Shaping a nanobody against an actinomycete carrier domain

How can a binder cover a patch of greasy helical side chains while also satisfying the charged groups and exposed backbone around it? Burying nonpolar surface is generally favorable, but a polar group that loses its water needs a new partner. That is the problem posed by this site on a carrier domain-containing protein from Actinomycetes.

The target sequence, possibly one domain of the protein: MPHEVTTSDLETMAREQFSRSLRDKPDPASLDLNQNMAESYGLTSLNKVLFLTSLCKVANIDLGHFAEEDFAAMRTLADVVATLAPYWKGSAQ

The starting nanobody: EVQLVESGGGLVQPGGSLTLSCAASGFTVSNAFMAWYRQAPGKKRELVAAIFTPNIIAFMDSVKGRFTISRDNAKNSVYLQMNSLRAEDTAVYYCARISTDDFEVESWGQGTLVTVSS

In silico complex, binder last:
């Protein structure tokens, strides 16, 4: 009975990709979605673009929907999930 | 066979400009994620700039506003325009192709030396 793919699946992907983009590779479950990615976790602007591009790829979201300023406006993982959710179609294989 | 050949490195004074070129063969640059890395003496190789789509380009913070990255599809080439150069920009610069699947570097060029010195 699959009806919809929830944002919790996208959130899980986002946590995993974000953890991979950080030097310390923290446990994805330990990440606070509402913390500022740069200020609280030390994400550089370069690694933010890498993280978001990588997340879009694994989530099968077309990068053509976005420009650099869209990425800049996402300050927290919650922002990331909310912004990507409209384009999220379901789990990748 | 994939090849990346960098050129354009040299000696330049602080505040000067330099354009690095990367000629690619064995693949089409317009279909690829392309990047420039650099390695200063005694330091690890670091990502300087990347181009993913015409609208998604990334720079390390210390070069943002000073460097630009572009593609020339007719010449199958990628360029790094470096302006307002500083001593800390001294490094060997490498062109790289990044995998669209796992974002690891698939191919490296041989590198071109940039020296910023008075």
């Amino acid at each position: 009975m699959p009806h919809e793919v929830t944002t919790s699946d996208l959130e899980t992907m986002a946590r995993e990709q974000f953890s991979r983009s950080l030097r310390d590779k923290p446990d994805p479950a330990s990440l606070d979605l509402n913390q500022n990615m740069a200020e609280s976790y030390g994400l550089t602007s370069l690694n933010k673009v890498l993280f978001l591009t990588s997340l879009c790829k694994v989530a099968n979201i077309d990068l053509g929907h976005f420009a650099e300023e869209d990425f800049a406006a996402m300050r927290t993982l919650a922002d990331v999930v909310a912004t990507l959710a409209p384009y999220w179609k379901g789990s990748a294989q | 066979e994939v090849q990346l050949v960098e050129s354009g490195g040299g000696l330049v004074q602080p505040g000067g400009s330099l354009t690095l070129s990367c000629a690619a063969s064995g693949f089409t640059v317009s279909n690829a994620f392309m990047a420039w890395y650099r390695q200063a003496p005694g330091k690890k190789r670091e990502l300087v700039a990347a181009i993913f789509t015409p609208n998604i380009i990334a720079f390390m913070d210390s070069v943002k506003g000073r460097f630009t990255i572009s593609r020339d599809n007719a010449k199958n080439s990628v360029y790094l325009q470096m302006n307002s150069l500083r001593a800390e920009d001294t490094a060997v610069y490498y062109c790289a192709r990044i995998s669209t699947d796992d974002f690891e570097v698939e191919s490296w060029g041989q590198g071109t030396l940039v020296t910023v010195s008075s």

All structures and outcomes here are computed rather than measured, with each edit judged by how a model rates the interface. Residues are numbered sequentially along each chain, not by an antibody scheme. Each round edits the parent, meaning the best design so far, and only a variant that outranks it is carried forward.

Q: The binder's F33 in CDR1 rests on target T53, while its N55 in CDR2 touches target A67 and shares a backbone hydrogen bond with target E68. What do F33Y and N55R do together?

A: The modelled interface improves, and both edits enter the parent. Y33 additionally reaches target L63, and R55 keeps the old contacts while adding hydrogen bonds to the backbone of target G64 and F66. Arginine's reach and hydrogen bond donors plausibly suit that backbone, although this round cannot divide the credit.

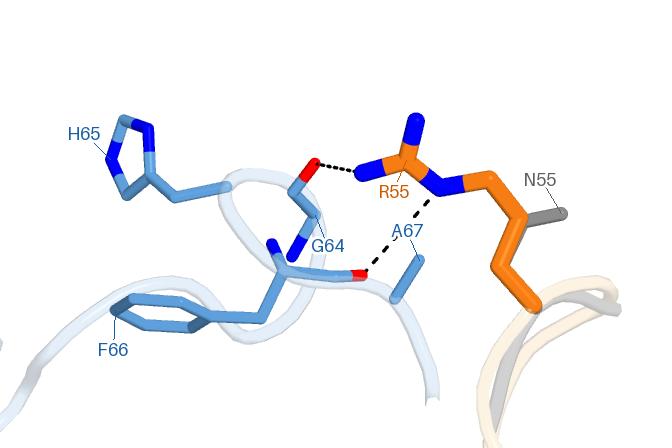
N55R beside target G64, H65, F66 and A67, with the old side chain gray, the new one orange and target residues blue. Each close-up shows one of several predicted models, with close polar atoms joined by dashes; the description keeps to bonds found in a majority of the models.

Q: The binder's I56 in CDR2 nestles among target L63, F66, A67 and F71. How does I56R fare?

A: It scores far below the parent, and the model cannot place the binder reliably. Burying a charge in this nonpolar cluster is probably costly.

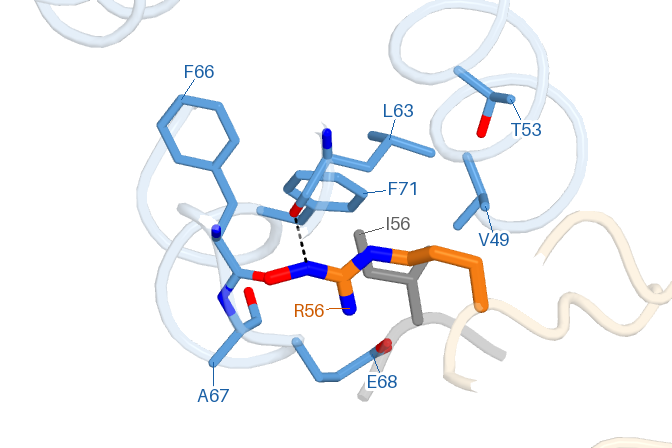
I56R among target residues including L63, F66, A67 and F71.

Q: What happens with R55L, at the binder arginine that bonds to the backbone of target G64 and F66?

A: Predicted affinity is lower. Leucine retains the contacts with target A67 and E68, but its side chain cannot donate hydrogen bonds, which likely explains the drop. Binder Y33 also loses touch with target T53.

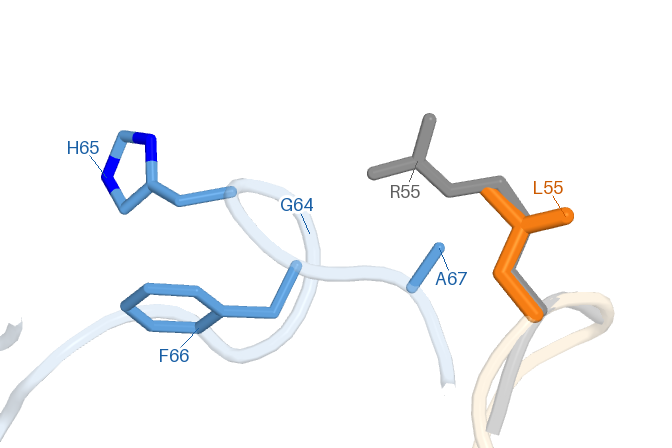
R55L next to target G64 through A67.

Q: What about I56T, where the binder's isoleucine meets target L63, F66, A67 and F71?

A: The modelled interface deteriorates sharply. Threonine reaches only L63, suggesting that it is too small and polar to fill the space. Binder L47 also parts from target L50, and binder R55 loses its backbone bond to target E68.

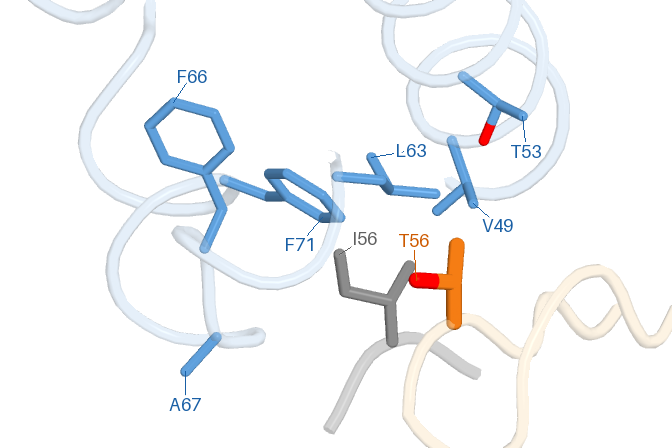
I56T with target L63, F66, A67 and F71 nearby.

Q: Binder Y33 touches target T53 and L63, and the binder's own T53, in CDR2, also touches that leucine. What follows from Y33N with T53L?

A: The pair comes out far behind in the prediction. No dependable binding arrangement emerges, so contacts cannot show which edit is responsible.

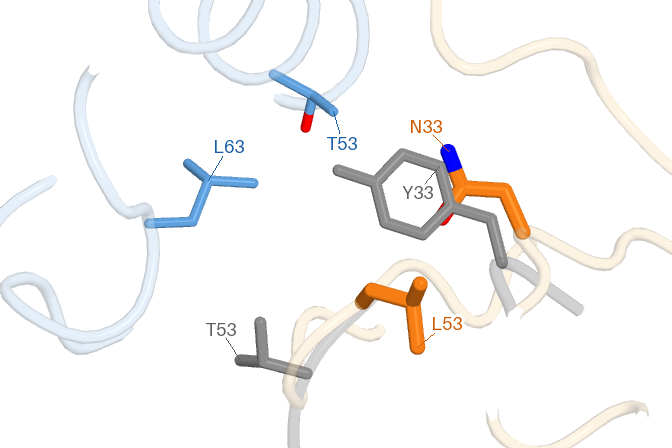
Y33N and T53L opposite target T53 and L63.

Q: Binder I56 sits against the target cluster around F66, and binder F103 in CDR3 lies on target L50, T53 and S54. How do I56P and F103Y perform?

A: Together they are expected to reduce affinity greatly, and the binder's placement becomes uncertain. Proline may distort CDR2, but its effect cannot be separated from tyrosine's.

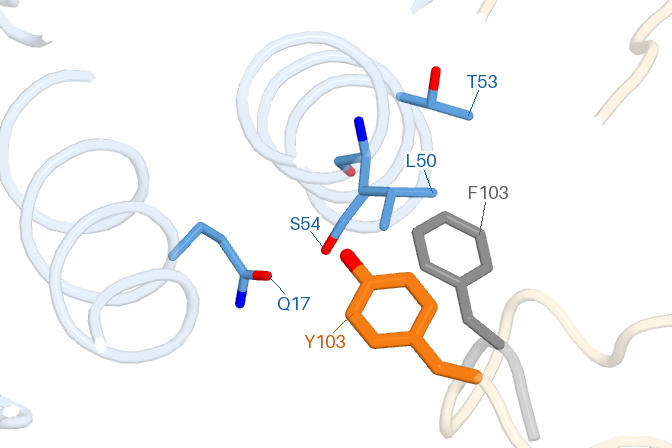
F103Y near target L50, T53 and S54, with the variant laid onto the earlier design's pose.

Q: Binder Y33 contacts target T53 and L63, while binder F52 in CDR2 covers target V49, L50 and T53. What is the effect of Y33G plus F52W?

A: This variant scores below the parent. W52 covers the same residues, but G33 makes no lasting contact. Binder T53 leaves target L63, binder F103 trades target T53 for S21, and binder T100 gains a backbone hydrogen bond to target S54. Removing one ring and enlarging another appears to shift the fit.

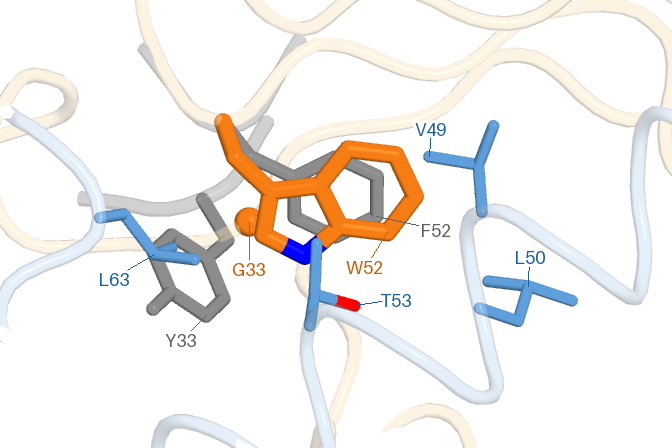
F52W and Y33G with target V49, L50, T53 and L63.

Q: Binder T53 leans on target L63. What does T53L do alone?

A: Predicted affinity is much lower, and the model finds no convincing complex. Leucine may be too bulky here. This edit alone could account for the earlier result with Y33N.

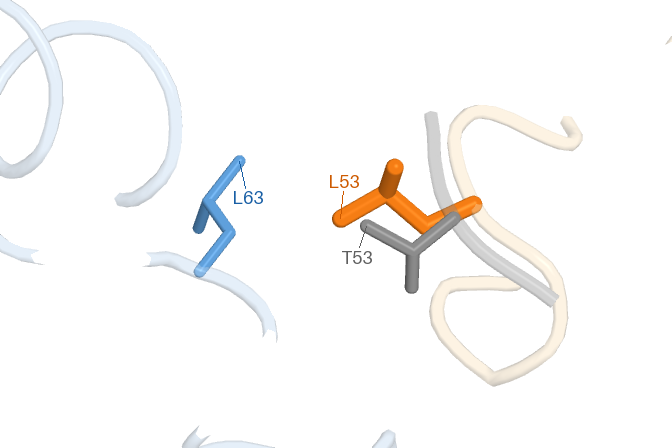
T53L beside target L63.

Q: Binder R55 engages the target backbone at G64, F66 and E68. Where does R55I rank?

A: It scores far below the parent, with no trustworthy structure to inspect. Isoleucine lacks arginine's donors, and its branching close to the backbone may strain the loop more than leucine does.

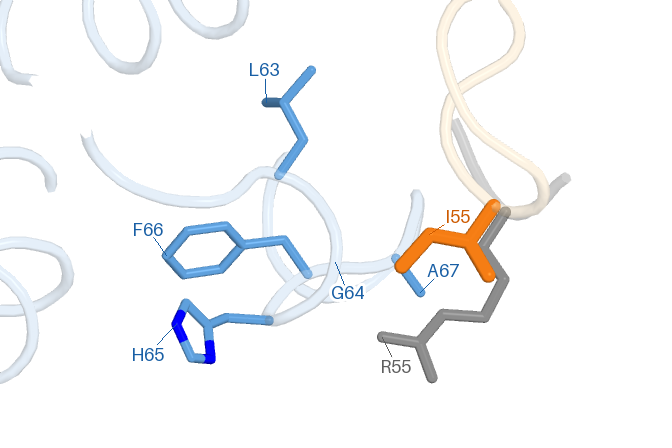
R55I near target L63 through A67, with the variant superimposed on the earlier design's pose.

Q: With binder R55 bonded to target G64 and F66, and binder F103 against target L50, T53 and S54, what do R55N and F103Y bring?

A: The modelled interface deteriorates markedly. N55 loses both bonds, and binder Y33 slips off target T53. Y103 hydrogen bonds to the backbone of target T53 and S54 but leaves L50, while binder K64 gains a salt bridge with target E68. The new polar contacts apparently fail to repay the losses, though neither edit is isolated.

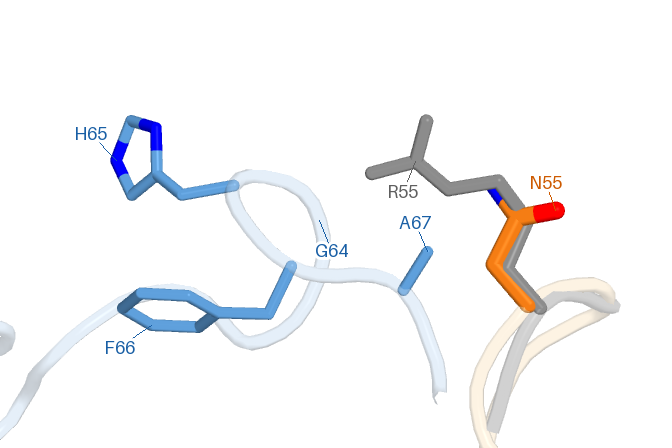
R55N alongside target G64 through A67.

Q: How does R55Y compare, putting a ring where the binder's arginine reaches the backbone of target G64 and F66?

A: It comes out behind in the prediction. Contacts with target A67 and E68 survive, but the bonds to G64 and F66 disappear. A hydroxyl on a rigid ring seems a poor substitute for arginine's flexible reach.

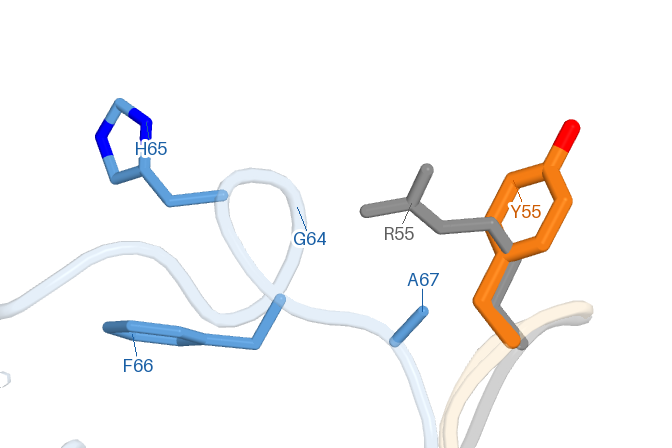
R55Y facing target G64 through A67.

Q: Binder F103 lies along the target helix at L50, T53 and S54. What does F103L change?

A: Predicted affinity is higher, and this variant becomes the parent. L103 holds on to L50 and T53 and gives up S54. With no added contact to explain the gain, one possibility is that the smaller side chain sits more comfortably against the helix.

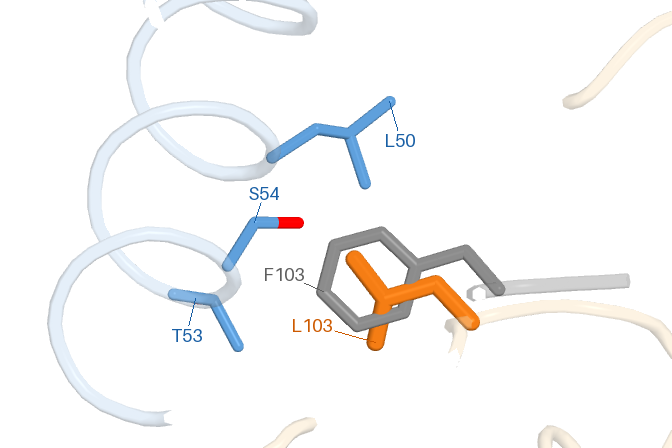
F103L against target L50, T53 and S54.

Q: Binder I57 in CDR2 only grazes target V49. What comes of I57R?

A: The edit is expected to enhance affinity and joins the parent. R57 forms a salt bridge and a backbone hydrogen bond with target E68. The benefit probably comes from giving that acidic residue a positive partner while sacrificing little packing.

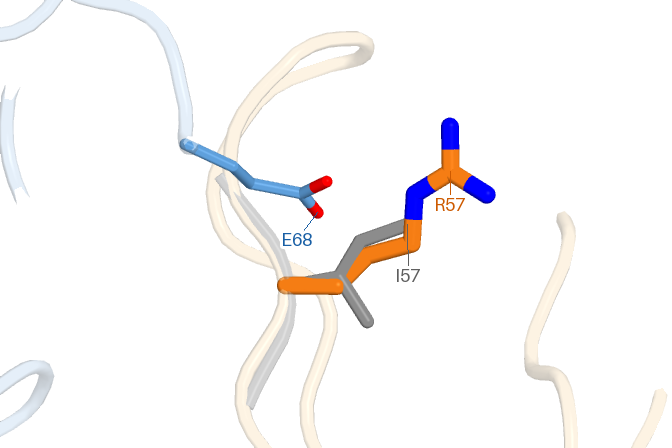
I57R beside target E68.

Q: Binder F52 spans target V49, L50 and T53, and binder A58 in CDR2 touches target V49. How do F52L and A58Y fare together?

A: They score far below the parent. L52 keeps target T53 and picks up L63 but abandons V49 and L50, while Y58 touches target L46 and V49. Binder L47, R55 and D61 lose contacts with target L50, F66 and S45, respectively. Redistributing bulk may unseat the binder, through either edit or both.

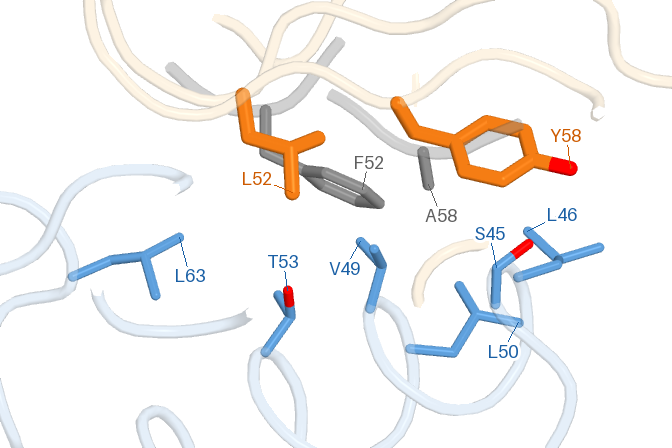
F52L and A58Y with target residues including L46, V49, L50 and T53.

Q: What does T53I do to the binder threonine that rests on target L63?

A: The modelled interface deteriorates. Isoleucine still touches L63, so the contacts offer no explanation. Taken with T53L, the result suggests that threonine's small size or its hydroxyl matters.

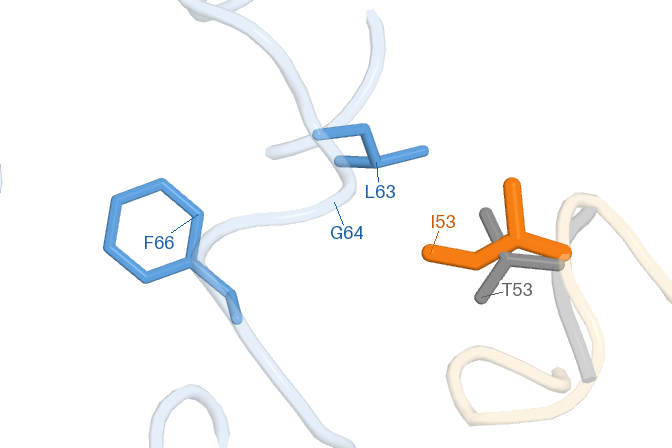
T53I near target L63, G64 and F66.

Q: Binder A58 meets target V49, and binder T100 in CDR3 just brushes target K57. What results from A58E with T100D?

A: The variant comes out well behind in the prediction. D100 forms a salt bridge with target K57, but binder D101 loses its own. E58 lies against target S45, L46 and V49, and binder L47 loses target L50. The pair may merely relocate a salt bridge while pushing a charge onto mostly nonpolar surface.

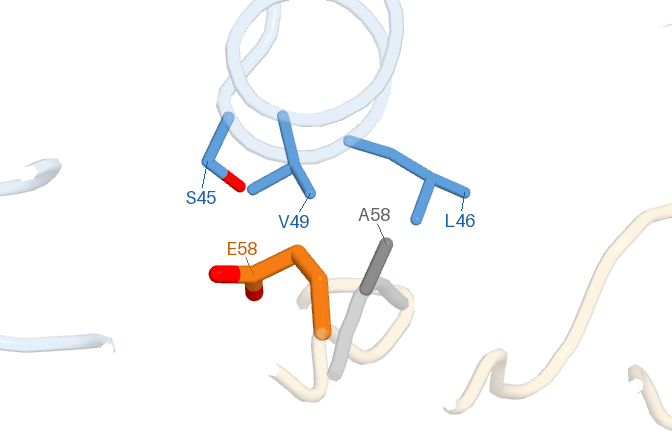
A58E next to target S45, L46 and V49.

Q: Binder R57 holds target E68 through a salt bridge and a backbone hydrogen bond. How does R57Y perform?

A: Predicted affinity is lower. Tyrosine rests on E68 without either interaction, and binder I56 loses target L63. This supports the inference that charge pairing matters here.

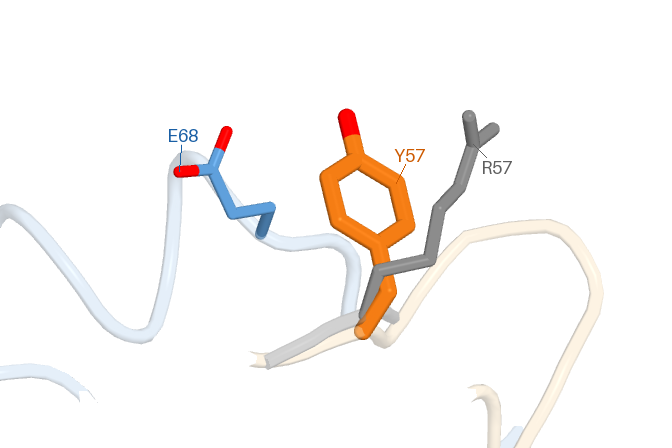
R57Y beside target E68.

The best design overall carries F33Y, N55R, I57R and F103L. It scores far above the start, and its interface is predicted with confidence.

Its sequence: EVQLVESGGGLVQPGGSLTLSCAASGFTVSNAYMAWYRQAPGKKRELVAAIFTPRIRAFMDSVKGRFTISRDNAKNSVYLQMNSLRAEDTAVYYCARISTDDLEVESWGQGTLVTVSS

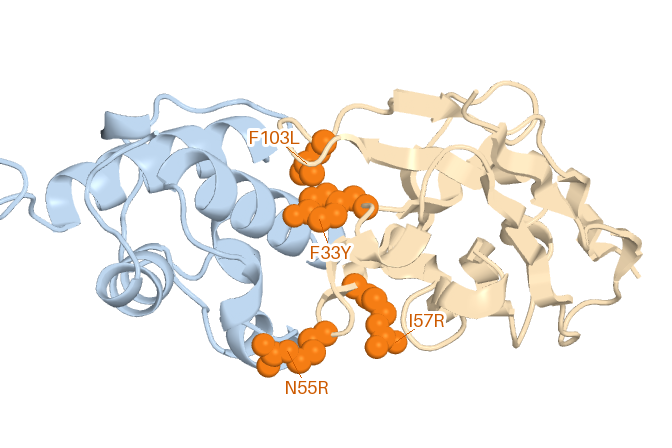
The whole final complex, with the target pale blue, the binder pale orange and side chains that differ from the start as orange spheres.

For this target, the predictions favor a nonpolar center built largely from CDR2. Binder I56 fits against target L63, F66, A67 and F71, and binder F52 covers target V49, L50 and T53, supported by binder L47 and L103. Leucine is preferred to phenylalanine at position 103. Binder Y33 is retained, but it is not among the final contacts and its own contribution is unresolved.

Around that center, the predictions favor arginine at binder position 55 for the backbone of target G64 and F66, and at binder position 57 for the charge of target E68. Binder D61 and D101 complete the rim by pairing with target S45 and K57. In the binder, the modelled results argue against charged or small polar residues at 56, larger aliphatic replacements for T53, and uncharged replacements for either arginine. Proline at 56, a departure from F52, bulk or charge at 58 and tyrosine at 103 also look unfavorable, although each appears only alongside another edit.